The target is a bacterial FAS1-like dehydratase domain-containing protein.

Target sequence: MEEQRRQTGTHDLLNAEIGHEMDPVDMVITEEMAERHAWANDDYNPWYLENSPFSGRIISPTFLAYDTDIMLWNYFAIPKGFGVWAKQEFEFINALKVGKRIRITGRISDKNHKRGRDHISFEFLVIDEDGREVVRMRMTQAFPLIPRMEKESEQL

Starting minibinder sequence: MRIVLRIEVDEDGRVVDVEAESDDPIVSVEIVSEEVTEVDGQRVLSLRVRIRISDKEFNFSFLFNLFS

Predicted complex (target, then binder):
Amino acid sequence: MEEQRRQTGTHDLLNAEIGHEMDPVDMVITEEMAERHAWANDDYNPWYLENSPFSGRIISPTFLAYDTDIMLWNYFAIPKGFGVWAKQEFEFINALKVGKRIRITGRISDKNHKRGRDHISFEFLVIDEDGREVVRMRMTQAFPLIPRMEKESEQL
Amino acid sequence: MRIVLRIEVDEDGRVVDVEAESDDPIVSVEIVSEEVTEVDGQRVLSLRVRIRISDKEFNFSFLFNLFS
């Protein structure tokens, strides 16, 4: 069986409206996650492994970019050729502390057609269990324009 | 401290722009490493960015899936 992370979504991405919300994800930030992230990125900053100016161990919020990809794949049926290039934006607001529960919410924030491709933007917000906004992430992906069937025959 | 980091990647997985904003003066933005590898048939961009803001240094490490 191949990785489940890449194929389970059923919602129509290309026809989804701006503002369409994905199912939220709840998770606890563990010491194991912090250690794996440090190891995978060869980034052994003491803030991640020992203690930080923010009282306790923290993890770089960039760790969560992988989880937002999973949210997309678990919610939307992703067309082939998805994401042939990407624009990423991270707004780091508060520290992501090890041991905290977080909630990730996500929605389609923009859609447009340019240079023969569909550009779809997503906005994700991470809030910790104390109600603090941790990071806001924006991702823009461009899909190859595939000739569309005459479905929904010009509903505009 | 609010830090905004914007990264743009082209069709080949190359980083074409990295910009940063902060409440404090940005001294420098540097791509420390940029590498595309393949894991189980999936292309992955490994990116490290270093930002100096005032007298502080911030290091950010990313793994991006390059869907294709």

All structures here are computer models of the complex, and all binding outcomes are predictions drawn from them, not measurements.

## Candidate 1

With Gln42His and Arg48Tyr, both in the binder's fourth strand, predicted affinity is essentially unchanged. Arg48 hydrogen-bonds to the backbone of target Asn41 and rests against target Asp42, whereas tyrosine only grazes target Asp43. Neither residue at binder position 42 makes a lasting contact. The starting design remains the template.

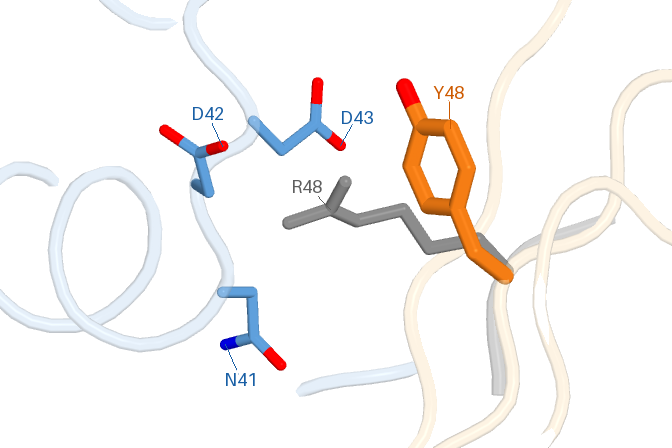
Arg48Tyr beside target Asn41, Asp42 and Asp43, with the old side chain gray, the new one orange and target residues blue. Each close-up shows one of several predicted models, with close polar atoms joined by dashes; a bond that most other predictions lack is treated as absent in the text.

## Candidate 2

Val9Ala and Arg48Lys are predicted to strengthen binding greatly. In the binder's first strand, Ala9 keeps the backbone bond to target Ala86 and adds contact with target Trp85, perhaps because a smaller side chain allows a closer approach. Lys48 hydrogen-bonds to the backbones of both target Asn41 and Asp42. The binder's tail also gains backbone bonds to target Trp85 and Gly81. Either change could be responsible, and both enter the template.

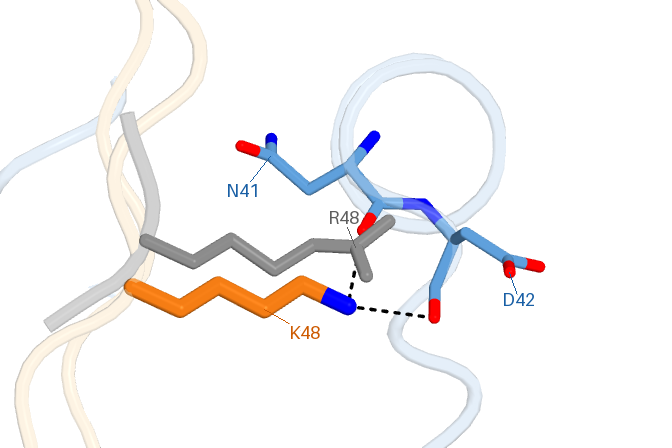
Arg48Lys with target Asn41 and Asp42.

## Candidate 3

Predicted affinity is much lower with Ile7Asn and Ser68His. Binder Asn7 retains isoleucine's contacts with target Trp85 and Gln88, but puts a polar amide against an aromatic ring. At the binder's C-terminus, serine forms backbone bonds to target Gly81 and Gly83, while histidine merely brushes Gly81. The larger ring may fit poorly against this loop.

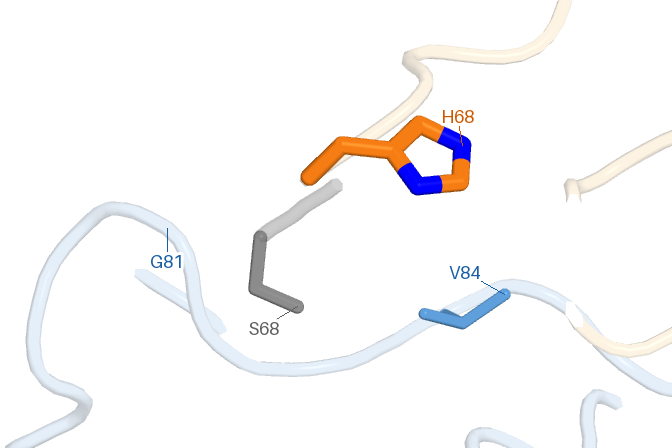
Ser68His near target Gly81 and Val84, with the old binder overlaid on the new pose.

## Candidate 4

Asn65Ser and Phe67Leu are computed to be strongly unfavorable. Asn65, in the binder's fifth strand, hydrogen-bonds to target Asp69 and contacts target Tyr66 and Trp73. Serine keeps none of these, probably for lack of reach. In the tail, Leu67 only skims target Val84, which phenylalanine contacts firmly.

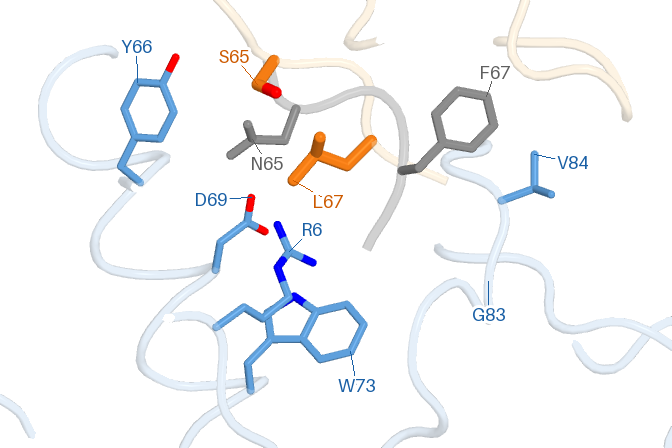
Phe67Leu and Asn65Ser among target Tyr66, Asp69, Trp73 and Val84.

## Candidate 5

Combining Ile7Lys with Phe62Tyr is predicted to weaken binding sharply. Binder Lys7 keeps the backbone bond to target Gln88 but gives up isoleucine's contact with target Trp85, and the binder shifts position. Binder Tyr62 meets target Thr62 and Phe90 as phenylalanine does. Both changes add polarity next to aromatic target residues, which may explain the loss.

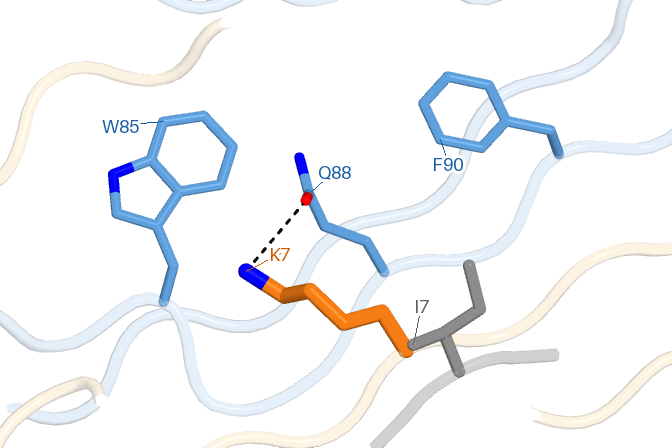
Ile7Lys with target Trp85, Gln88 and Phe90.

## Candidate 6

Leu5Ile and Asp10Phe, both in the first strand, give lower predicted affinity. Ile5 preserves the backbone bond to target Phe90 but loses leucine's contact with target Phe92, suggesting that side-chain shape matters here. Phe10, like aspartate, scarcely reaches target Trp85. Binder Lys48 also loses its hydrogen bonds.

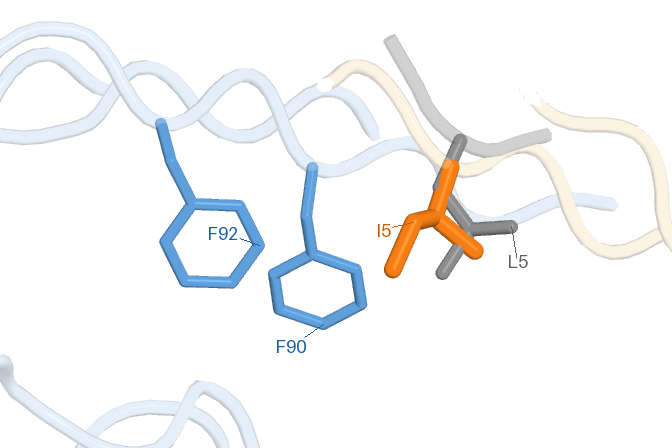
Leu5Ile beside target Phe90 and Phe92.

## Candidate 7

With Leu63Glu and Asn65Ile in the fifth strand, predicted affinity is higher. Ile65 lies against target Tyr66, Asp69, Ile70 and Trp73, and bonds to Asp69 through its own backbone. A hydrophobic side chain plausibly suits this largely nonpolar helical surface better than an amide. Glu63 trades leucine's contacts with target Ala40 and Asn41 for glancing ones near target Tyr66. The two effects cannot be separated, and this candidate becomes the template.

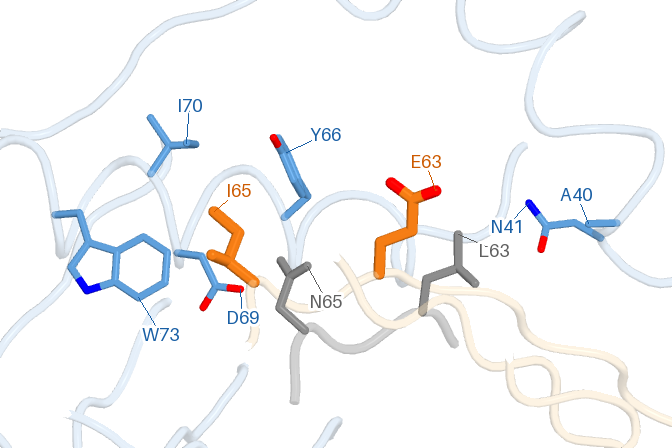
Asn65Ile and Leu63Glu with target Ala40, Asn41, Tyr66, Asp69, Ile70 and Trp73.

## Candidate 8

The pair Asp40Asn and Phe62Tyr is computed to be unfavorable. Binder loop residue 40 goes from no lasting contact to a faint one with target Gln4. Binder Tyr62 keeps the contacts with target Thr62 and Phe90, while binder Ile65 loses target Trp73. Both candidates with Tyr62 fall short, hinting that its hydroxyl is poorly accommodated, although neither tests it alone.

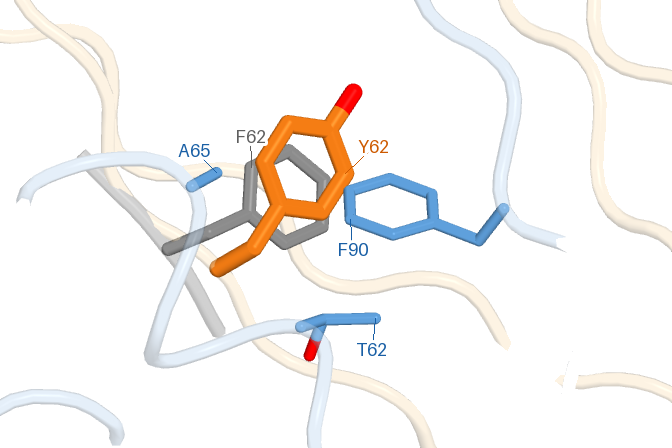
Phe62Tyr with target Thr62, Ala65 and Phe90.

## Candidate 9

Leu5Lys with Val39Ala is predicted to weaken binding substantially. Binder Lys5 keeps the backbone bond to target Phe90, but its side chain meets target Phe92 instead, and binder Ile7 also loses contact with Phe90. Placing a charge beside these rings is a likely cost. Binder position 39, in the third strand, stays off the interface.

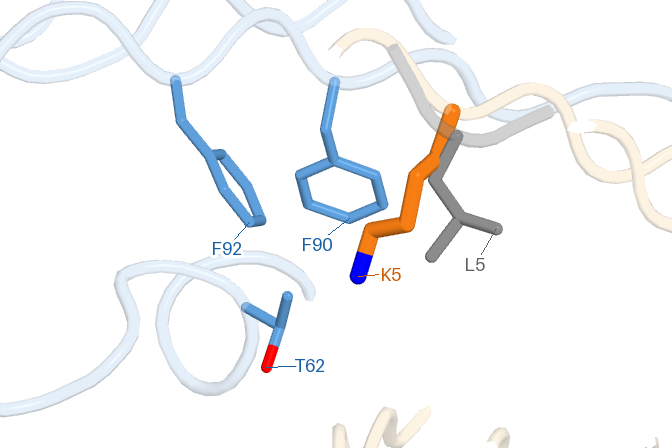
Leu5Lys with target Thr62, Phe90 and Phe92.

## Candidate 10

For Asn59Pro and Leu66Phe, predicted affinity is far lower. In the fifth strand, Pro59 replaces a faint contact with target Asp42 by a backbone bond to target Asn45. In the tail, Phe66 engages target Trp85 more fully than leucine. However, the binder moves, and its Ile7 loses side-chain contact with target Gln88 and Phe90. Proline, which lacks a backbone NH, may distort the strand.

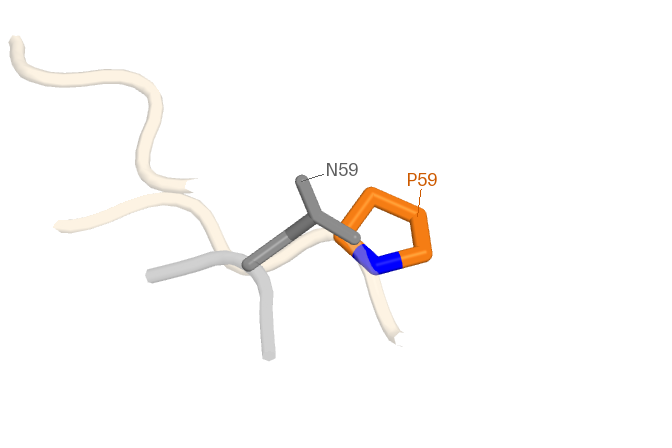
Asn59Pro, with the old binder overlaid on the new pose and no target residue close enough to draw.

## Candidate 11

Ile3Tyr and Ser61Leu lower the predicted affinity. Binder Tyr3 keeps isoleucine's backbone bond and contact with target Phe92. Binder Leu61 retains the backbone bond to target Thr62 and reaches target His37, Ala40 and Asn41. These gains do not explain the outcome, though binder Phe64 does lose contact with target Phe90.

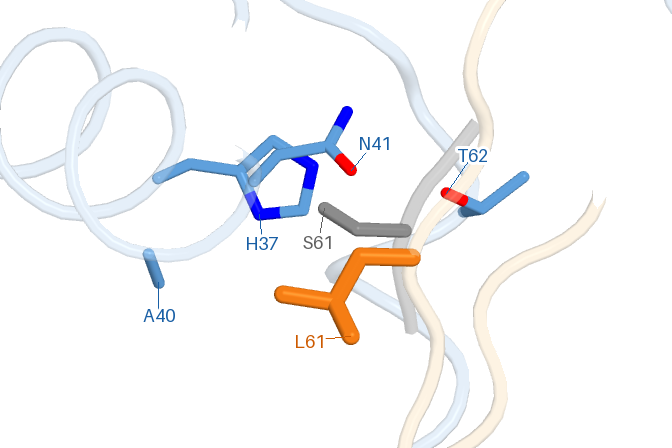
Ser61Leu with target His37, Ala40, Asn41 and Thr62.

## Candidate 12

Together, Ile7Ala and Glu63Val are computed to be highly unfavorable. Binder Ile7 contacts target Trp85, Gln88 and Phe90, whereas alanine keeps only the backbone bond to Gln88. Binder Val63 loses glutamate's light contacts around target Tyr66, and the binder is displaced. The result suggests that strand pairing needs support from hydrophobic side chains.

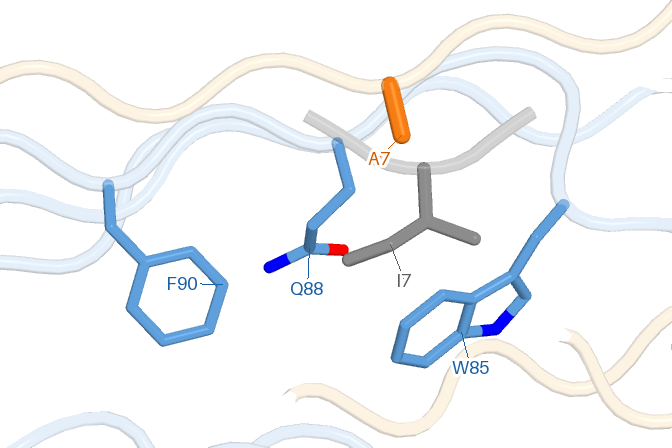
Ile7Ala with target Trp85, Gln88 and Phe90.

## Candidate 13

Arg6His and Ile65Phe bring a large drop in predicted affinity. In the binder's first strand, histidine replaces arginine's salt bridge to target Glu89 with a hydrogen bond. Binder Phe65 contacts the same target residues as isoleucine. The lost charge pair is the most visible cost, but the bulkier ring may also fit less well.

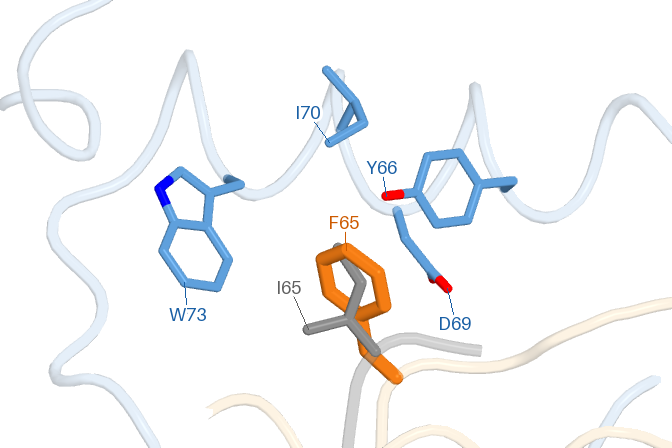
Ile65Phe against target Tyr66, Asp69, Ile70 and Trp73.

## Candidate 14

Predicted affinity is much lower with Lys56Thr and Ile65Asn. Binder Thr56 gains a contact with target Trp47, where lysine has none. Restoring asparagine at binder position 65, however, leaves only a faint touch on target Trp73, without target Tyr66, Asp69 or Ile70. This is consistent with a preference for isoleucine there.

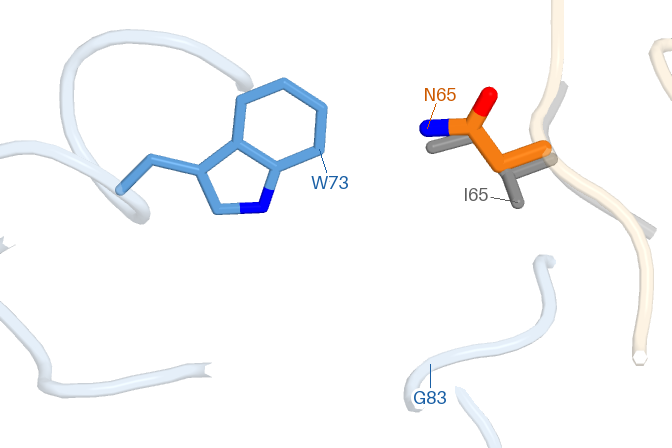
Ile65Asn near target Trp73 and Gly83, with the old binder overlaid on the new pose.

## Candidate 15

Leu5Phe and Val44Phe are predicted to weaken binding markedly. Binder Phe5 reaches target Phe92 as well as Phe90, but binder Val4 and Ile7 lose contacts along the same target strand, possibly through crowding. In the fourth strand, Phe44 only grazes target Tyr66, as valine does.

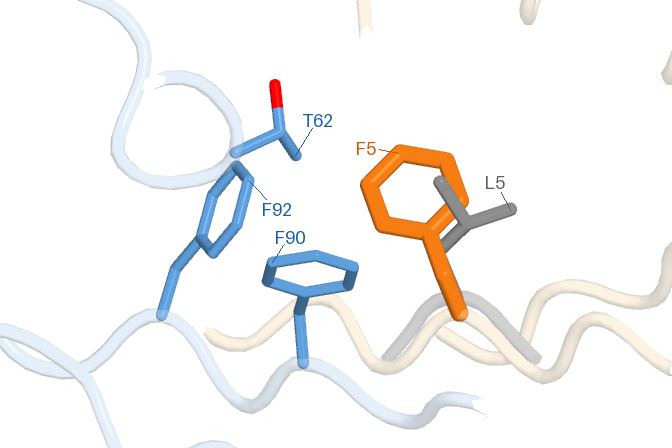
Leu5Phe with target Thr62, Phe90 and Phe92.

## Candidate 16

Met1Lys with Lys48Phe is computed to be very unfavorable. Neither original residue has a lasting target contact in this template. Lys1 brushes target Phe92, and Phe48 sits against target Asp43, while binder Ile7 loses side-chain contact with target Gln88 and Phe90. Because tyrosine at binder position 48 appears tolerated in candidate 1, an aromatic ring alone does not readily explain the loss.

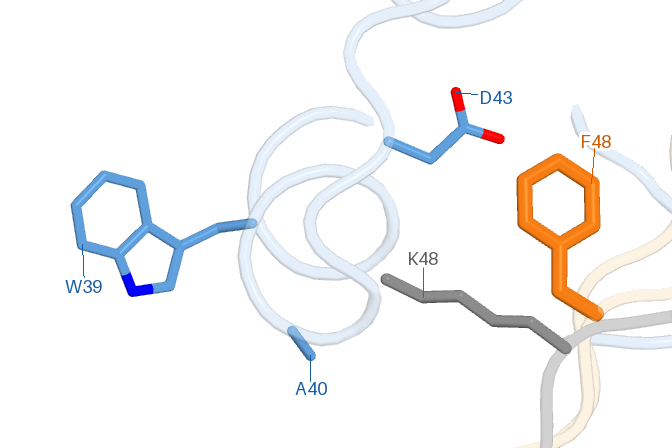
Lys48Phe near target Trp39, Ala40 and Asp43.

## Candidate 17

Gln42Phe and Phe62Met are predicted to strengthen binding. Binder Gln42 hardly reaches target Arg6 and Trp73, whereas phenylalanine settles against both and against target Ile70, a site chemically suited to an aromatic ring. Binder Ile65 gives up its own contact with Trp73. Flexible, nonpolar Met62 preserves the contacts with target Thr62 and Phe90. Neither change is tested alone, and both join the template.

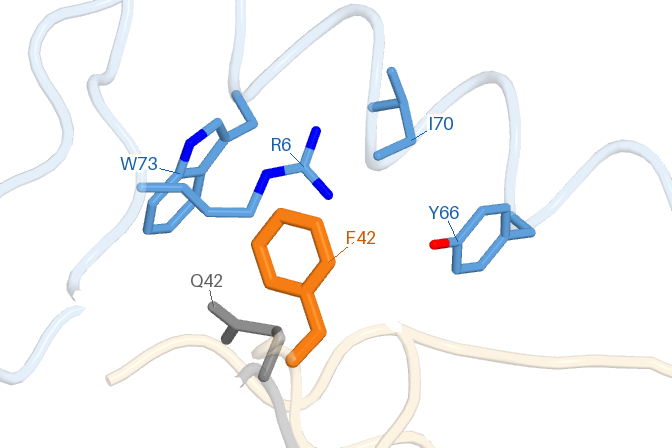
Gln42Phe with target Arg6, Tyr66, Ile70 and Trp73.

## Candidate 18

Ile3Arg and Phe64Val leave predicted affinity about the same. Binder Arg3 keeps the backbone bond and contact with target Phe92, perhaps using its long aliphatic stem. Binder Val64 exchanges phenylalanine's contacts with target Ala65, Gln88 and Phe90 for one with target Trp85. Both positions may be tolerant, or their effects may cancel. The template is unchanged.

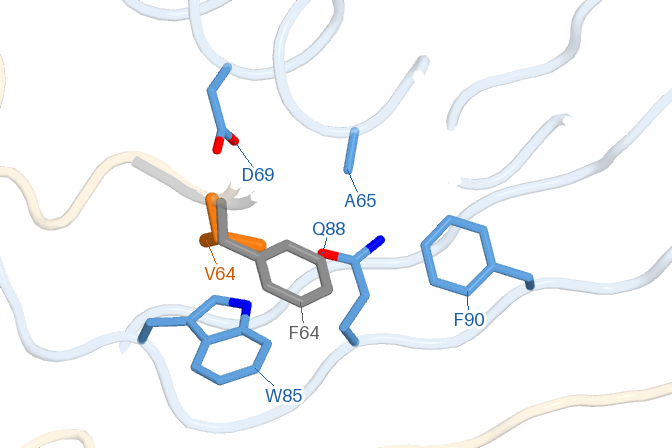
Phe64Val with target Ala65, Trp85, Gln88 and Phe90.

## Candidate 19

With Ile7Arg and Glu11Arg, predicted affinity is lower. Binder Arg7 makes its backbone bond to target Ala86 instead of Gln88, and binder Ile3 and Leu5 lose their bonds to target Phe92 and Phe90. The first strand thus appears to slip out of register. In the following loop, Arg11 loses glutamate's contact with target Val84.

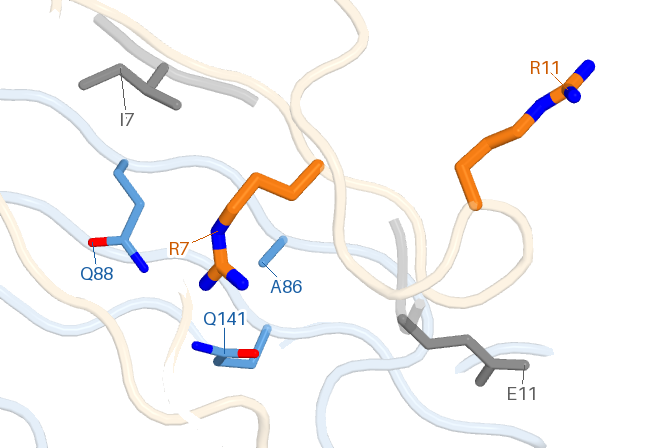
Ile7Arg and Glu11Arg near target Ala86, Gln88 and Gln141, with the old binder overlaid on the new pose.

## Final design and target preferences

Candidate 17 is the best design, with much higher predicted affinity than the start and a confidently modeled interface. It carries Val9Ala, Gln42Phe, Arg48Lys, Phe62Met, Leu63Glu and Asn65Ile.

Final sequence: MRIVLRIEADEDGRVVDVEAESDDPIVSVEIVSEEVTEVDGFRVLSLKVRIRISDKEFNFSMEFILFS

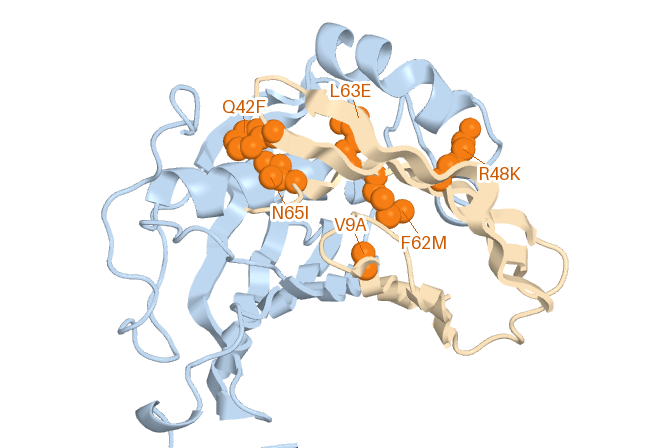
The final complex, with the target pale blue, the binder pale orange and side chains that differ from the start as orange spheres.

The predictions favor a binder strand whose positions 3, 5, 7 and 9 pair with the backbones of target Phe92, Phe90, Gln88 and Ala86. The favored binder side chains are leucine at 5, isoleucine at 7, a small alanine at 9, and arginine at 6 for the salt bridge to target Glu89.

A second, largely nonpolar surface completes the modeled interface. Binder Phe60, Met62 and Phe64 cover target Thr62, Phe90 and Phe92, while binder Phe42, Ile65 and Phe67 cover the helix bearing target Tyr66, Ile70 and Trp73. Binder Lys48 and Glu63 each arrive with a predicted gain, but their separate roles are uncertain.

The predictions argue against polar, charged or very small residues at binder position 7, replacing leucine at 5, tyrosine at 62, small polar residues at 65 and proline at 59. Added bulk at binder positions 61, 65 and 68 also accompanies lower predicted affinity. Because every candidate carries two changes, these preferences are inferences, best supported where a pattern recurs.